A phenylalanine, set just after an arginine and a proline near the start of a helix, was the landmark of this site on a toll/interleukin-1 receptor domain-containing protein from Actinomycetes. The site also included a loop bearing tryptophan and histidine, and a helical patch of leucine, glutamine and isoleucine.

Target sequence: MGMVAGVAVTRAKVFLSWCHADKHLKDALLAPLRPALGWFVDLQIEWWEDSHLSCGEDLQAAIVGQLDEADYGVLLLSTSYFSRPFIRKHELPRFAGLHADKGSLPVALSPLMGYDGTWNMHGVERQTVFTLDGRTFEELAGVERKKFANELASSIRRRLLGLNGYRPL

The starting design was a 72-residue minibinder: NNLGFKIDVTDEELDEFMEENRDFFGDDFMAVMALIYKEGKTIDLSDYADDFPLSEFVDFYELLREWLEENR

Predicted complex (target, then binder):
């Protein structure tokens, strides 16, 4: 915990969970999201990408170690997201469902056809998914994508500041 | 260092696996995995963090391992 200009700074390691098929949407979201998060004087986020991992050692153990070190998960949801075995086997059990030991914020990157609680979303179906007035990021364009990112940044900040404060039971 | 998965795979086996799974992984990722498996390049995964999630590398390794068990 550090101090900047007399303001207590929350530091958190955040794991970004995303599917390679969604790279264009992920890039389009992160472009405005990262600067929005950087404006908060009371928050410093360490993303897992800041860690240097080389291939060649026990890669799975190294990647699982990054998951275990994370304080929080941001999950970029699409239909393709749930198709990835590592996400289902290792990431989602830590961030979603009855046995999750980490907090997470699911984000609706693209529409989830038929989402009504009957799909197996590996625990995510029990959480509130971030949207902009019920719309997913893919459905938006222009200034509304920036609004999505700004409101998401605010939601992330509130969640991470809650990790350092008391939460009513 | 090469990947610590220690999979003994021939170029021909790798090409067949990659062709069968091209839609799942995509051409850009397959090119990186060819550098690792065919050419023995050591890479820093953080250099690819904007391009690929870490899960992509482990999924490739596990699916390749399972594929080899089925096809040998």
């Amino acid at each position: 915990m550090g101090m900047v200009a007399g303001v207590a700074v929350t530091r958190a390691k955040v794991f970004l969970s995303w599917c390679h098929a969604d790279k264009h949407l992920k890039d389009a979201l992160l472009a405005p999201l990262r600067p929005a998060l950087g404006w908060f004087v009371d928050l410093q986020i360490e993303w897992w990408e800041d860690s240097h991992l080389s291939c060649g050692e026990d890669l799975q153990a190294a990647i699982v170690g990054q998951l275990d070190e994370a304080d929080y998960g941001v999950l970029l949801l699409s239909t393709s997201y749930f198709s990835r075995p590592f996400i289902r086997k290792h990431e989602l059990p830590r961030f979603a469902g009855l046995h999750a030991d980490k907090g997470s914020l699911p984000v609706a990157l693209s529409p989830l056809m038929g989402y009504d609680g009957t799909w197996n979303m590996h625990g995510v179906e029990r959480q509130t998914v971030f949207t902009l007035d019920g719309r997913t990021f893919e459905e938006l364009a222009g200034v509304e994508r920036k609004k999505f990112a700004n409101e998401l940044a605010s939601s992330i900040r509130r969640r991470l500041l809650g990790l350092n404060g008391y939460r009513p039971l | 260092n090469n990947l610590g998965f220690k999979i003994d795979v021939t170029d021909e086996e790798l090409d067949e696996f990659m062709e069968e799974n091209r839609d799942f992984f995509g051409d850009d990722f397959m090119a990186v995995m060819a550098l690792i498996y065919k050419e023995g390049k050591t890479i820093d995964l953080s250099d690819y963090a904007d391009d690929f999630p870490l899960s992509e590398f482990v999924d490739f390794y596990e699916l390749l391992r399972e594929w080899l068990e089925e096809n040998r």

None of these binders was made or assayed, so every structure and binding effect described here is a prediction.

The starting design, which served as the current lead until a variant improved on it, met the target mainly through its third and fourth helices and the loop between them. Binder Pro53 lay against target Trp18 and His20, while binder Ser55, Val58 and Asp59 gathered around target Phe86.

Trial 1 introduced D59S, which was expected to hurt badly. In the fourth helix, binder Asp59 had rested against target Pro85 and Phe86 and hydrogen-bonded to the Phe86 backbone. With serine, the binder could not be placed reliably on the target. A carboxylate suits the exposed backbone amides at the start of a helix, and serine, shorter and uncharged, was probably a poor substitute.

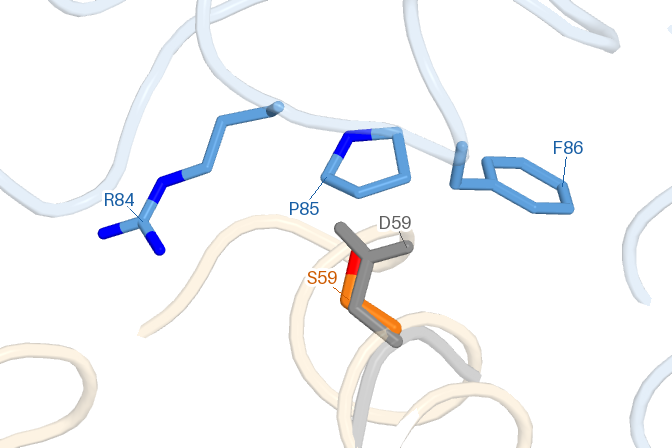
D59S beside target Arg84, Pro85 and Phe86, with the old side chain in gray, the new one in orange and target residues in blue. Throughout, dashed lines are the polar contacts of just the one model drawn; some don't hold up in repeat predictions, and the text doesn't count them.

Trial 2 combined V32I+S46A+V58I, and the set was expected to help. Binder position 32, in the second helix, had no lasting target contact with either side chain. In the third helix, Ala46 gave up serine's hydrogen bond to target His52 and only grazed target Leu53. In the fourth, Ile58 kept valine's contacts with target Gln60 and Phe86 but exchanged Ile63 for Leu59.

Elsewhere, binder Ile36 and Ile43 let go of target Cys55, while binder Phe24, Asp51 and Pro53 gained contacts with target Ser83, His20 and Cys19, respectively. No single mutation could be credited, and all three were carried forward in the current lead.

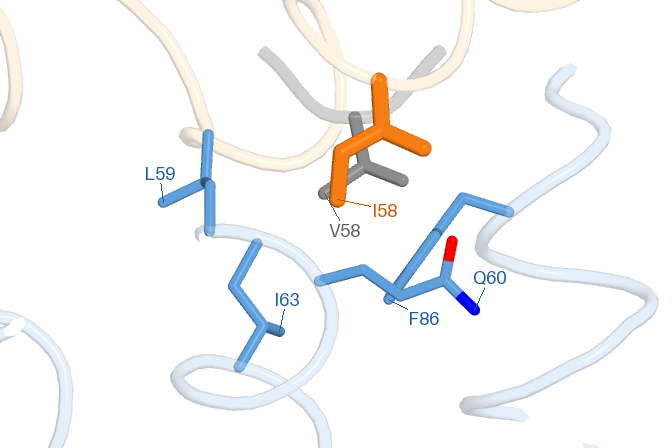
V58I with target Leu59, Gln60, Ile63 and Phe86.

D51E, in trial 3, was expected to make little difference and was not kept. Binder Asp51, in the third helix, had formed a salt bridge with target Lys23 and a backbone hydrogen bond to target His20. Glutamate still lay against the lysine but made neither bond, suggesting that these polar links contributed little.

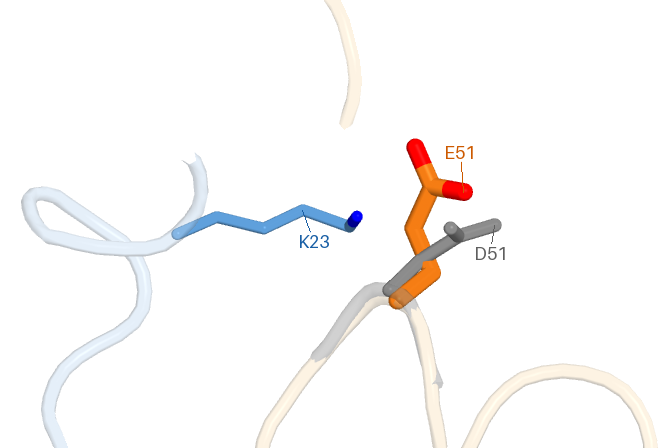
D51E next to target Lys23.

Trial 4 applied D59S to the current lead, where it was expected to hurt severely. Once more, removing the aspartate that met target Pro85 and Phe86 left no dependable model of the complex. The mutations from trial 2 had evidently not eased the reliance on it.

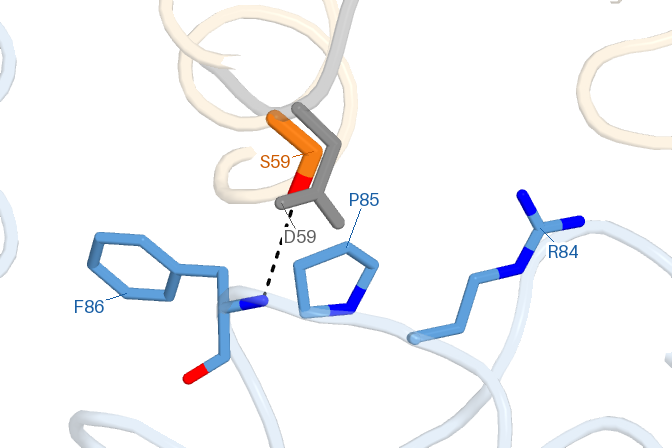
D59S with target Arg84, Pro85 and Phe86.

In trial 5, E56L was expected to help. Binder Glu56, in the fourth helix, had formed a salt bridge with target Arg84, whereas leucine settled against both Arg84 and His20. Binder Phe24, in the first helix, moved its backbone hydrogen bond from that arginine to the histidine and also packed against the latter. Binder Ser55 gained a backbone hydrogen bond to the arginine, while binder Asp28 and Asp51 lost their hydrogen bonds to the histidine.

A histidine ring and an arginine's long side chain both offer surfaces that a nonpolar group can cover, which may have been worth more than an exposed charge pair. E56L joined the current lead.

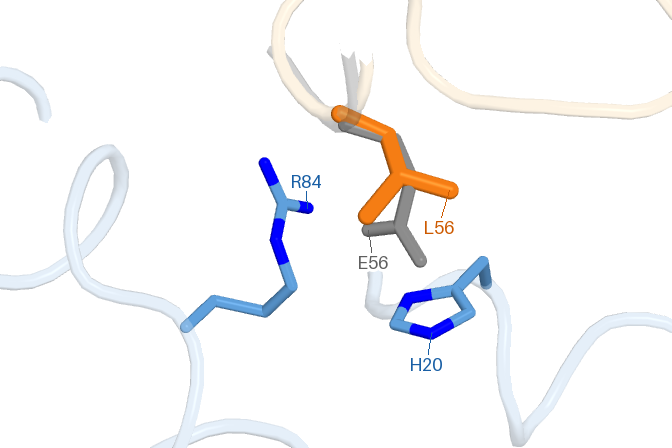
E56L with target His20 and Arg84.

Trial 6 made L56A, a mutation expected to hurt greatly. Alanine held no stable contact where leucine had reached target His20 and Arg84. Binder Phe24 also lost target His20 and Ser83, and its backbone hydrogen bond returned to Arg84. Leucine's benefit therefore seemed to come from filling this space, beyond simply removing a charge.

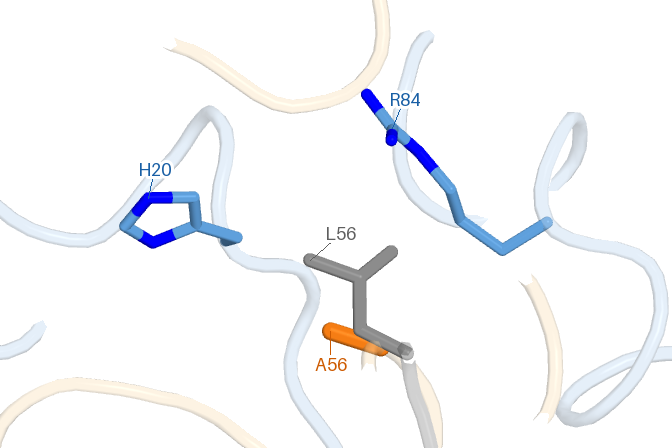
L56A near target His20 and Arg84.

L54Y was expected to hurt in trial 7. Binder Leu54, in the fourth helix, had only brushed target Leu53, Leu59 and Ile63. Tyrosine made fuller contact with the first of these but no longer touched the other two. Its large ring and polar tip may have fitted this aliphatic patch poorly.

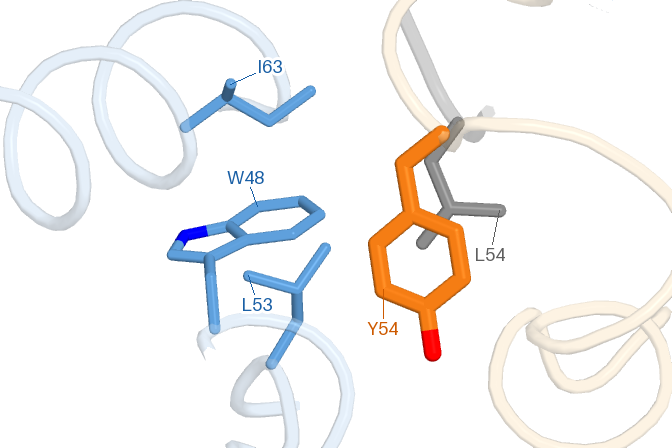
L54Y with target Trp48, Leu53 and Ile63.

Trial 8 restored the original valine with I58V, which was expected to neither help nor hurt. Both side chains met target Leu59, Gln60 and Phe86, so isoleucine's extra carbon appeared dispensable. This also cast doubt on V58I as the sole source of the gain in trial 2. The current lead retained Ile58.

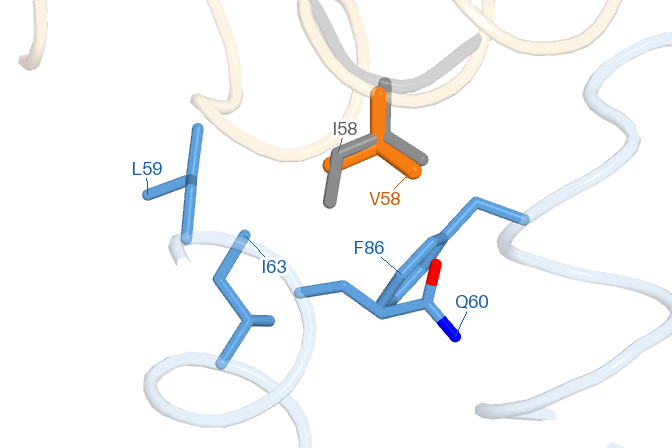
I58V among target Leu59, Gln60, Ile63 and Phe86.

Together, D50E+L54S+S55N in trial 9 were expected to hurt. Binder Glu50, like the aspartate before it, skimmed target Trp18, Lys23 and Lys26, and binder Ser54 stayed in faint contact with the aliphatic patch. Binder Asn55 preserved serine's interactions with target Arg84 and Phe86 and added a hydrogen bond to target Glu91, while binder Phe24 stopped packing against target His20. Losing nonpolar bulk at position 54 might have outweighed the new bond, but the mutations were not separated.

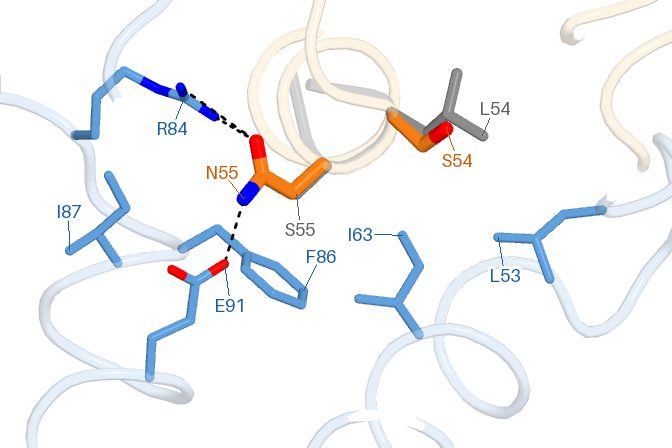
S55N and L54S with target Leu53, Ile63, Arg84, Phe86, Ile87 and Glu91.

Trial 10 tried P53S, and it was expected to hurt. From the loop before the fourth helix, binder Pro53 had touched both target Trp18 and His20; serine kept only the tryptophan. Proline sits well against aromatic rings and stiffens the backbone, and either property could have mattered.

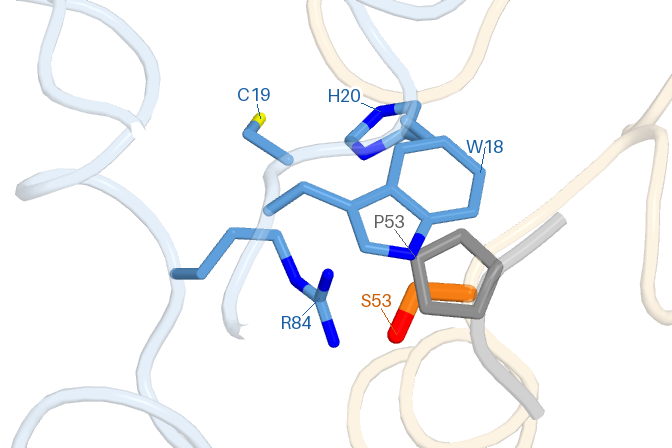
P53S beside target Trp18, Cys19, His20 and Arg84.

The combination in trial 11, D51E+P53S+I58Y, was expected to hurt a great deal. No trustworthy placement emerged to show what became of the old contacts, including those of binder Ile58 with target Leu59, Gln60 and Phe86. D51E had been neutral in an earlier lead and P53S alone less damaging, so crowding by tyrosine was a plausible but unproven contributor.

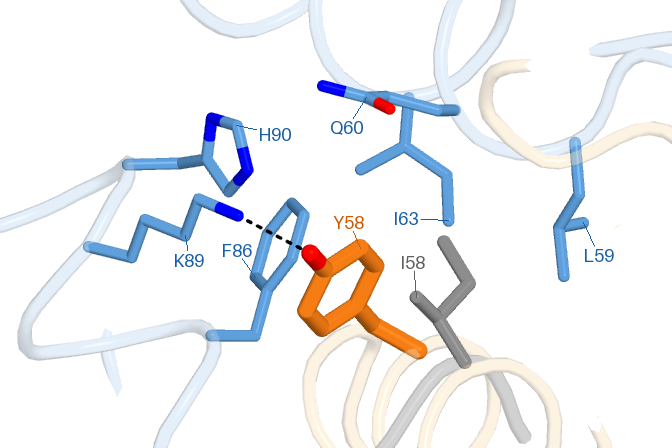
I58Y with target Leu59, Gln60, Ile63, Phe86, Lys89 and His90.

Trial 12 brought in F25K+F52W+L56A, expected to hurt sharply. Binder Phe25 in the first helix and Phe52 in the loop had each lightly touched target His20, and binder Leu56 had packed against it. With all three altered, the binding arrangement became uncertain. L56A had been very damaging alone, so little could be concluded about the other two mutations.

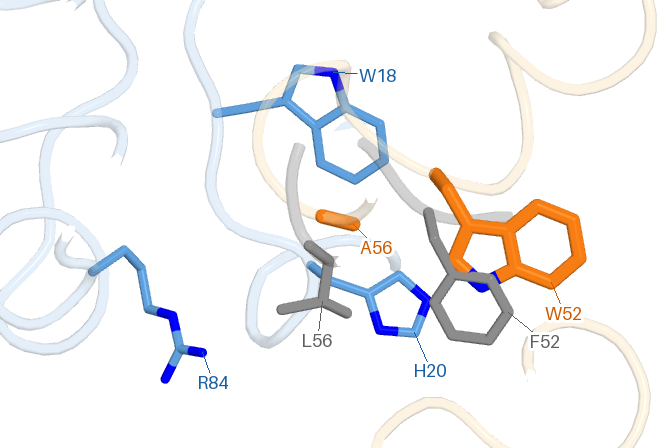
F52W and L56A with target Trp18, His20 and Arg84.

With I58R, trial 13 was expected to hurt binding heavily. Binder Ile58 had nestled against target Leu59, Gln60 and Phe86, and the arginine variant found no convincing position on the target. A long, charged side chain was probably hard to accommodate in a largely nonpolar spot that accepted valine and isoleucine.

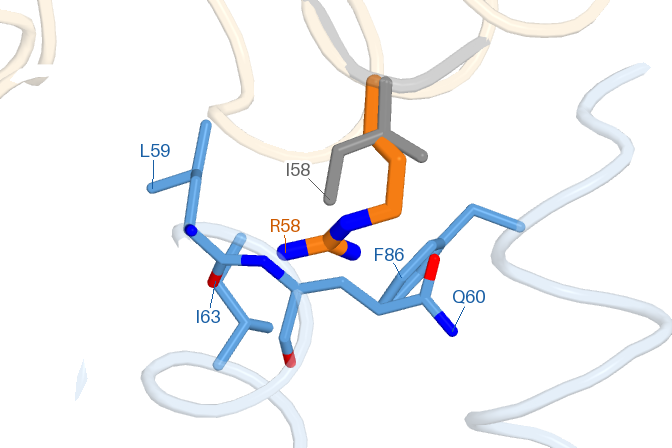
I58R, laid onto the earlier design's pose, with target Leu59, Gln60, Ile63 and Phe86.

For L45V in trial 14, no real change was expected. Either side chain at this third-helix position reached target Leu59, so the contact apparently tolerated a shorter branched residue. The current lead kept leucine.

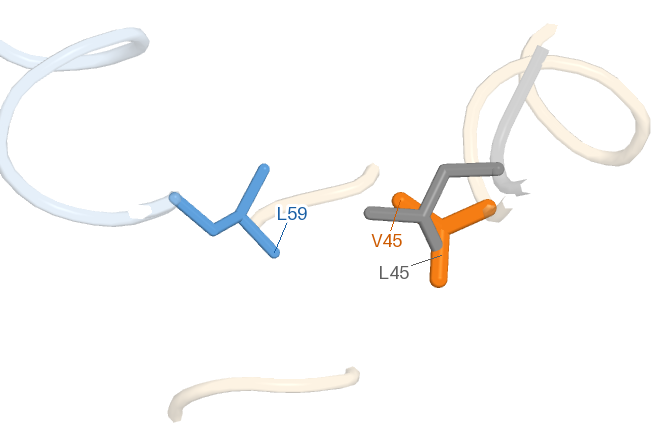
L45V next to target Leu59.

Trial 15 substituted F52H, which was expected to hurt. Binder Phe52 had grazed target Trp18 and His20, while histidine grazed only Trp18. So faint a lost contact hardly explained the result, though the smaller, more polar ring might have supported the binder's loop less well.

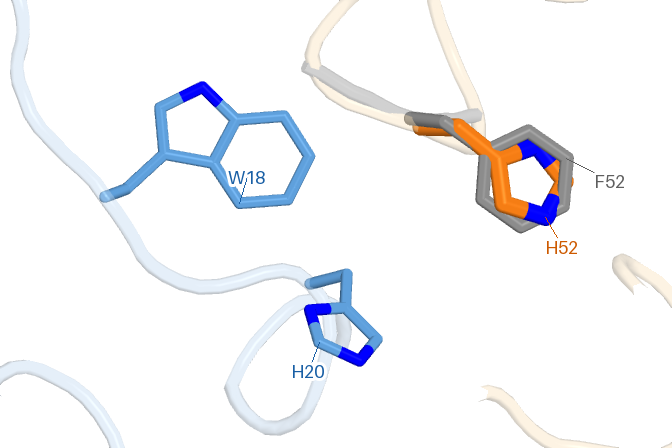
F52H with target Trp18 and His20.

In trial 16, D50N was expected to leave binding much as it was. Binder Asp50, in the third helix, had lain at the fringe of target Trp18, Lys23 and Lys26, and asparagine made a backbone hydrogen bond to Lys26. The negative charge seemed unnecessary despite the nearby lysines. The mutation was not adopted.

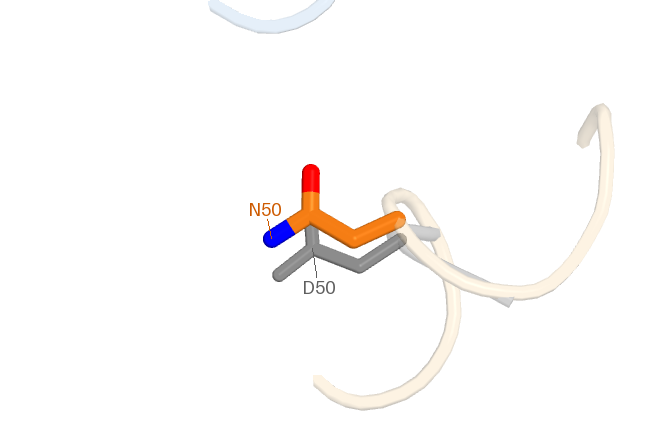
D50N, with no target residue close enough to be drawn.

F52Y, the mutation in trial 17, was expected to be about neutral. Tyrosine kept the light contacts with target Trp18 and His20, and binder Leu45 picked up target Leu53. Set beside the histidine result, this suggested a preference for a six-membered aromatic ring, with room for a hydroxyl. Phe52 stayed in the current lead.

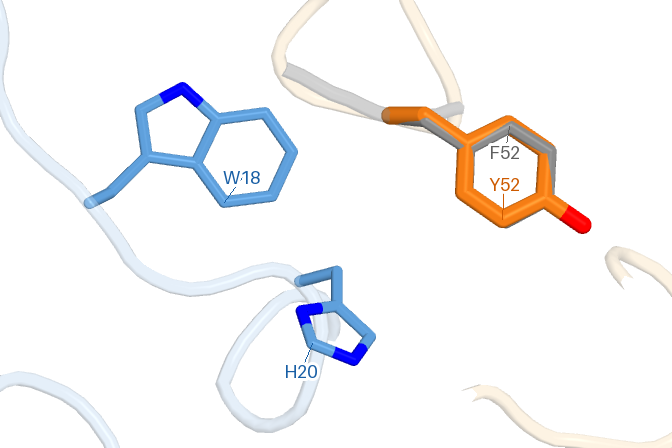
F52Y near target Trp18 and His20.

Trial 18 joined I43V+F52L+L54V, a set expected to hurt. Binder Val43, in a loop, came just within reach of target Cys55, where isoleucine had made no lasting contact. Binder Leu52 brushed target Trp18 but lost His20, and binder Val54 left the aliphatic patch for target Asp50 and Ser51. Either the missing ring or that shift could have contributed, but neither was isolated.

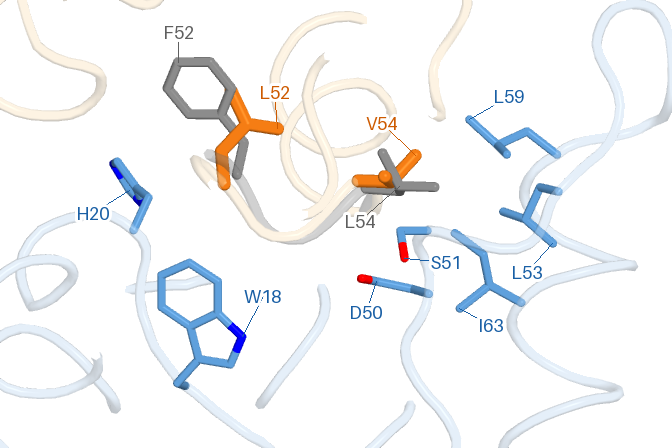
L54V and F52L with target Trp18, His20, Asp50, Ser51, Leu53, Leu59 and Ile63.

The best design overall was the one from trial 5, carrying V32I+S46A+E56L+V58I. Together these mutations were expected to help greatly relative to the start, and the interface was predicted with confidence.

Final sequence: NNLGFKIDVTDEELDEFMEENRDFFGDDFMAIMALIYKEGKTIDLADYADDFPLSLFIDFYELLREWLEENR

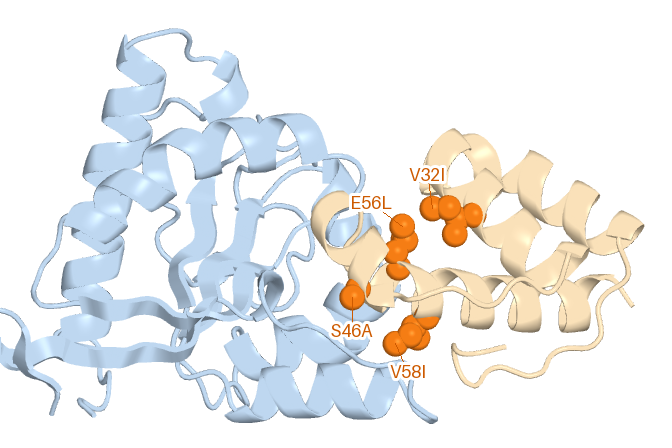
The whole final complex, with the target in pale blue, the binder in pale orange and the side chains that differ from the start as orange spheres.

The predictions favored a binder whose fourth helix covered the target from His20 across Arg84 and Phe86 to Leu59. On the binder, that meant aspartate at position 59, bonded to the target Phe86 backbone and, in the final design, salt-bridged to target Arg84. It also meant leucine at 56 against target His20 and Arg84, and a compact branched residue, isoleucine or valine, at 58. In the preceding loop, the predictions preferred proline at 53 against target Trp18 and His20, and phenylalanine or tyrosine at 52. Binder Leu54 was best left alone despite its light contacts. Binder Phe24 and Ser55 also belonged to the modelled interface, though neither was mutated by itself.

Binder positions 45, 50 and 51 accepted conservative changes without predicted gain. The choices to avoid were above all serine at 59, alanine at 56 and arginine at 58, followed by histidine at 52, serine at 53 and tyrosine at 54. Apart from the aspartate at 59, well-fitted nonpolar side chains appeared to matter more to predicted binding than additional hydrogen bonds or salt bridges.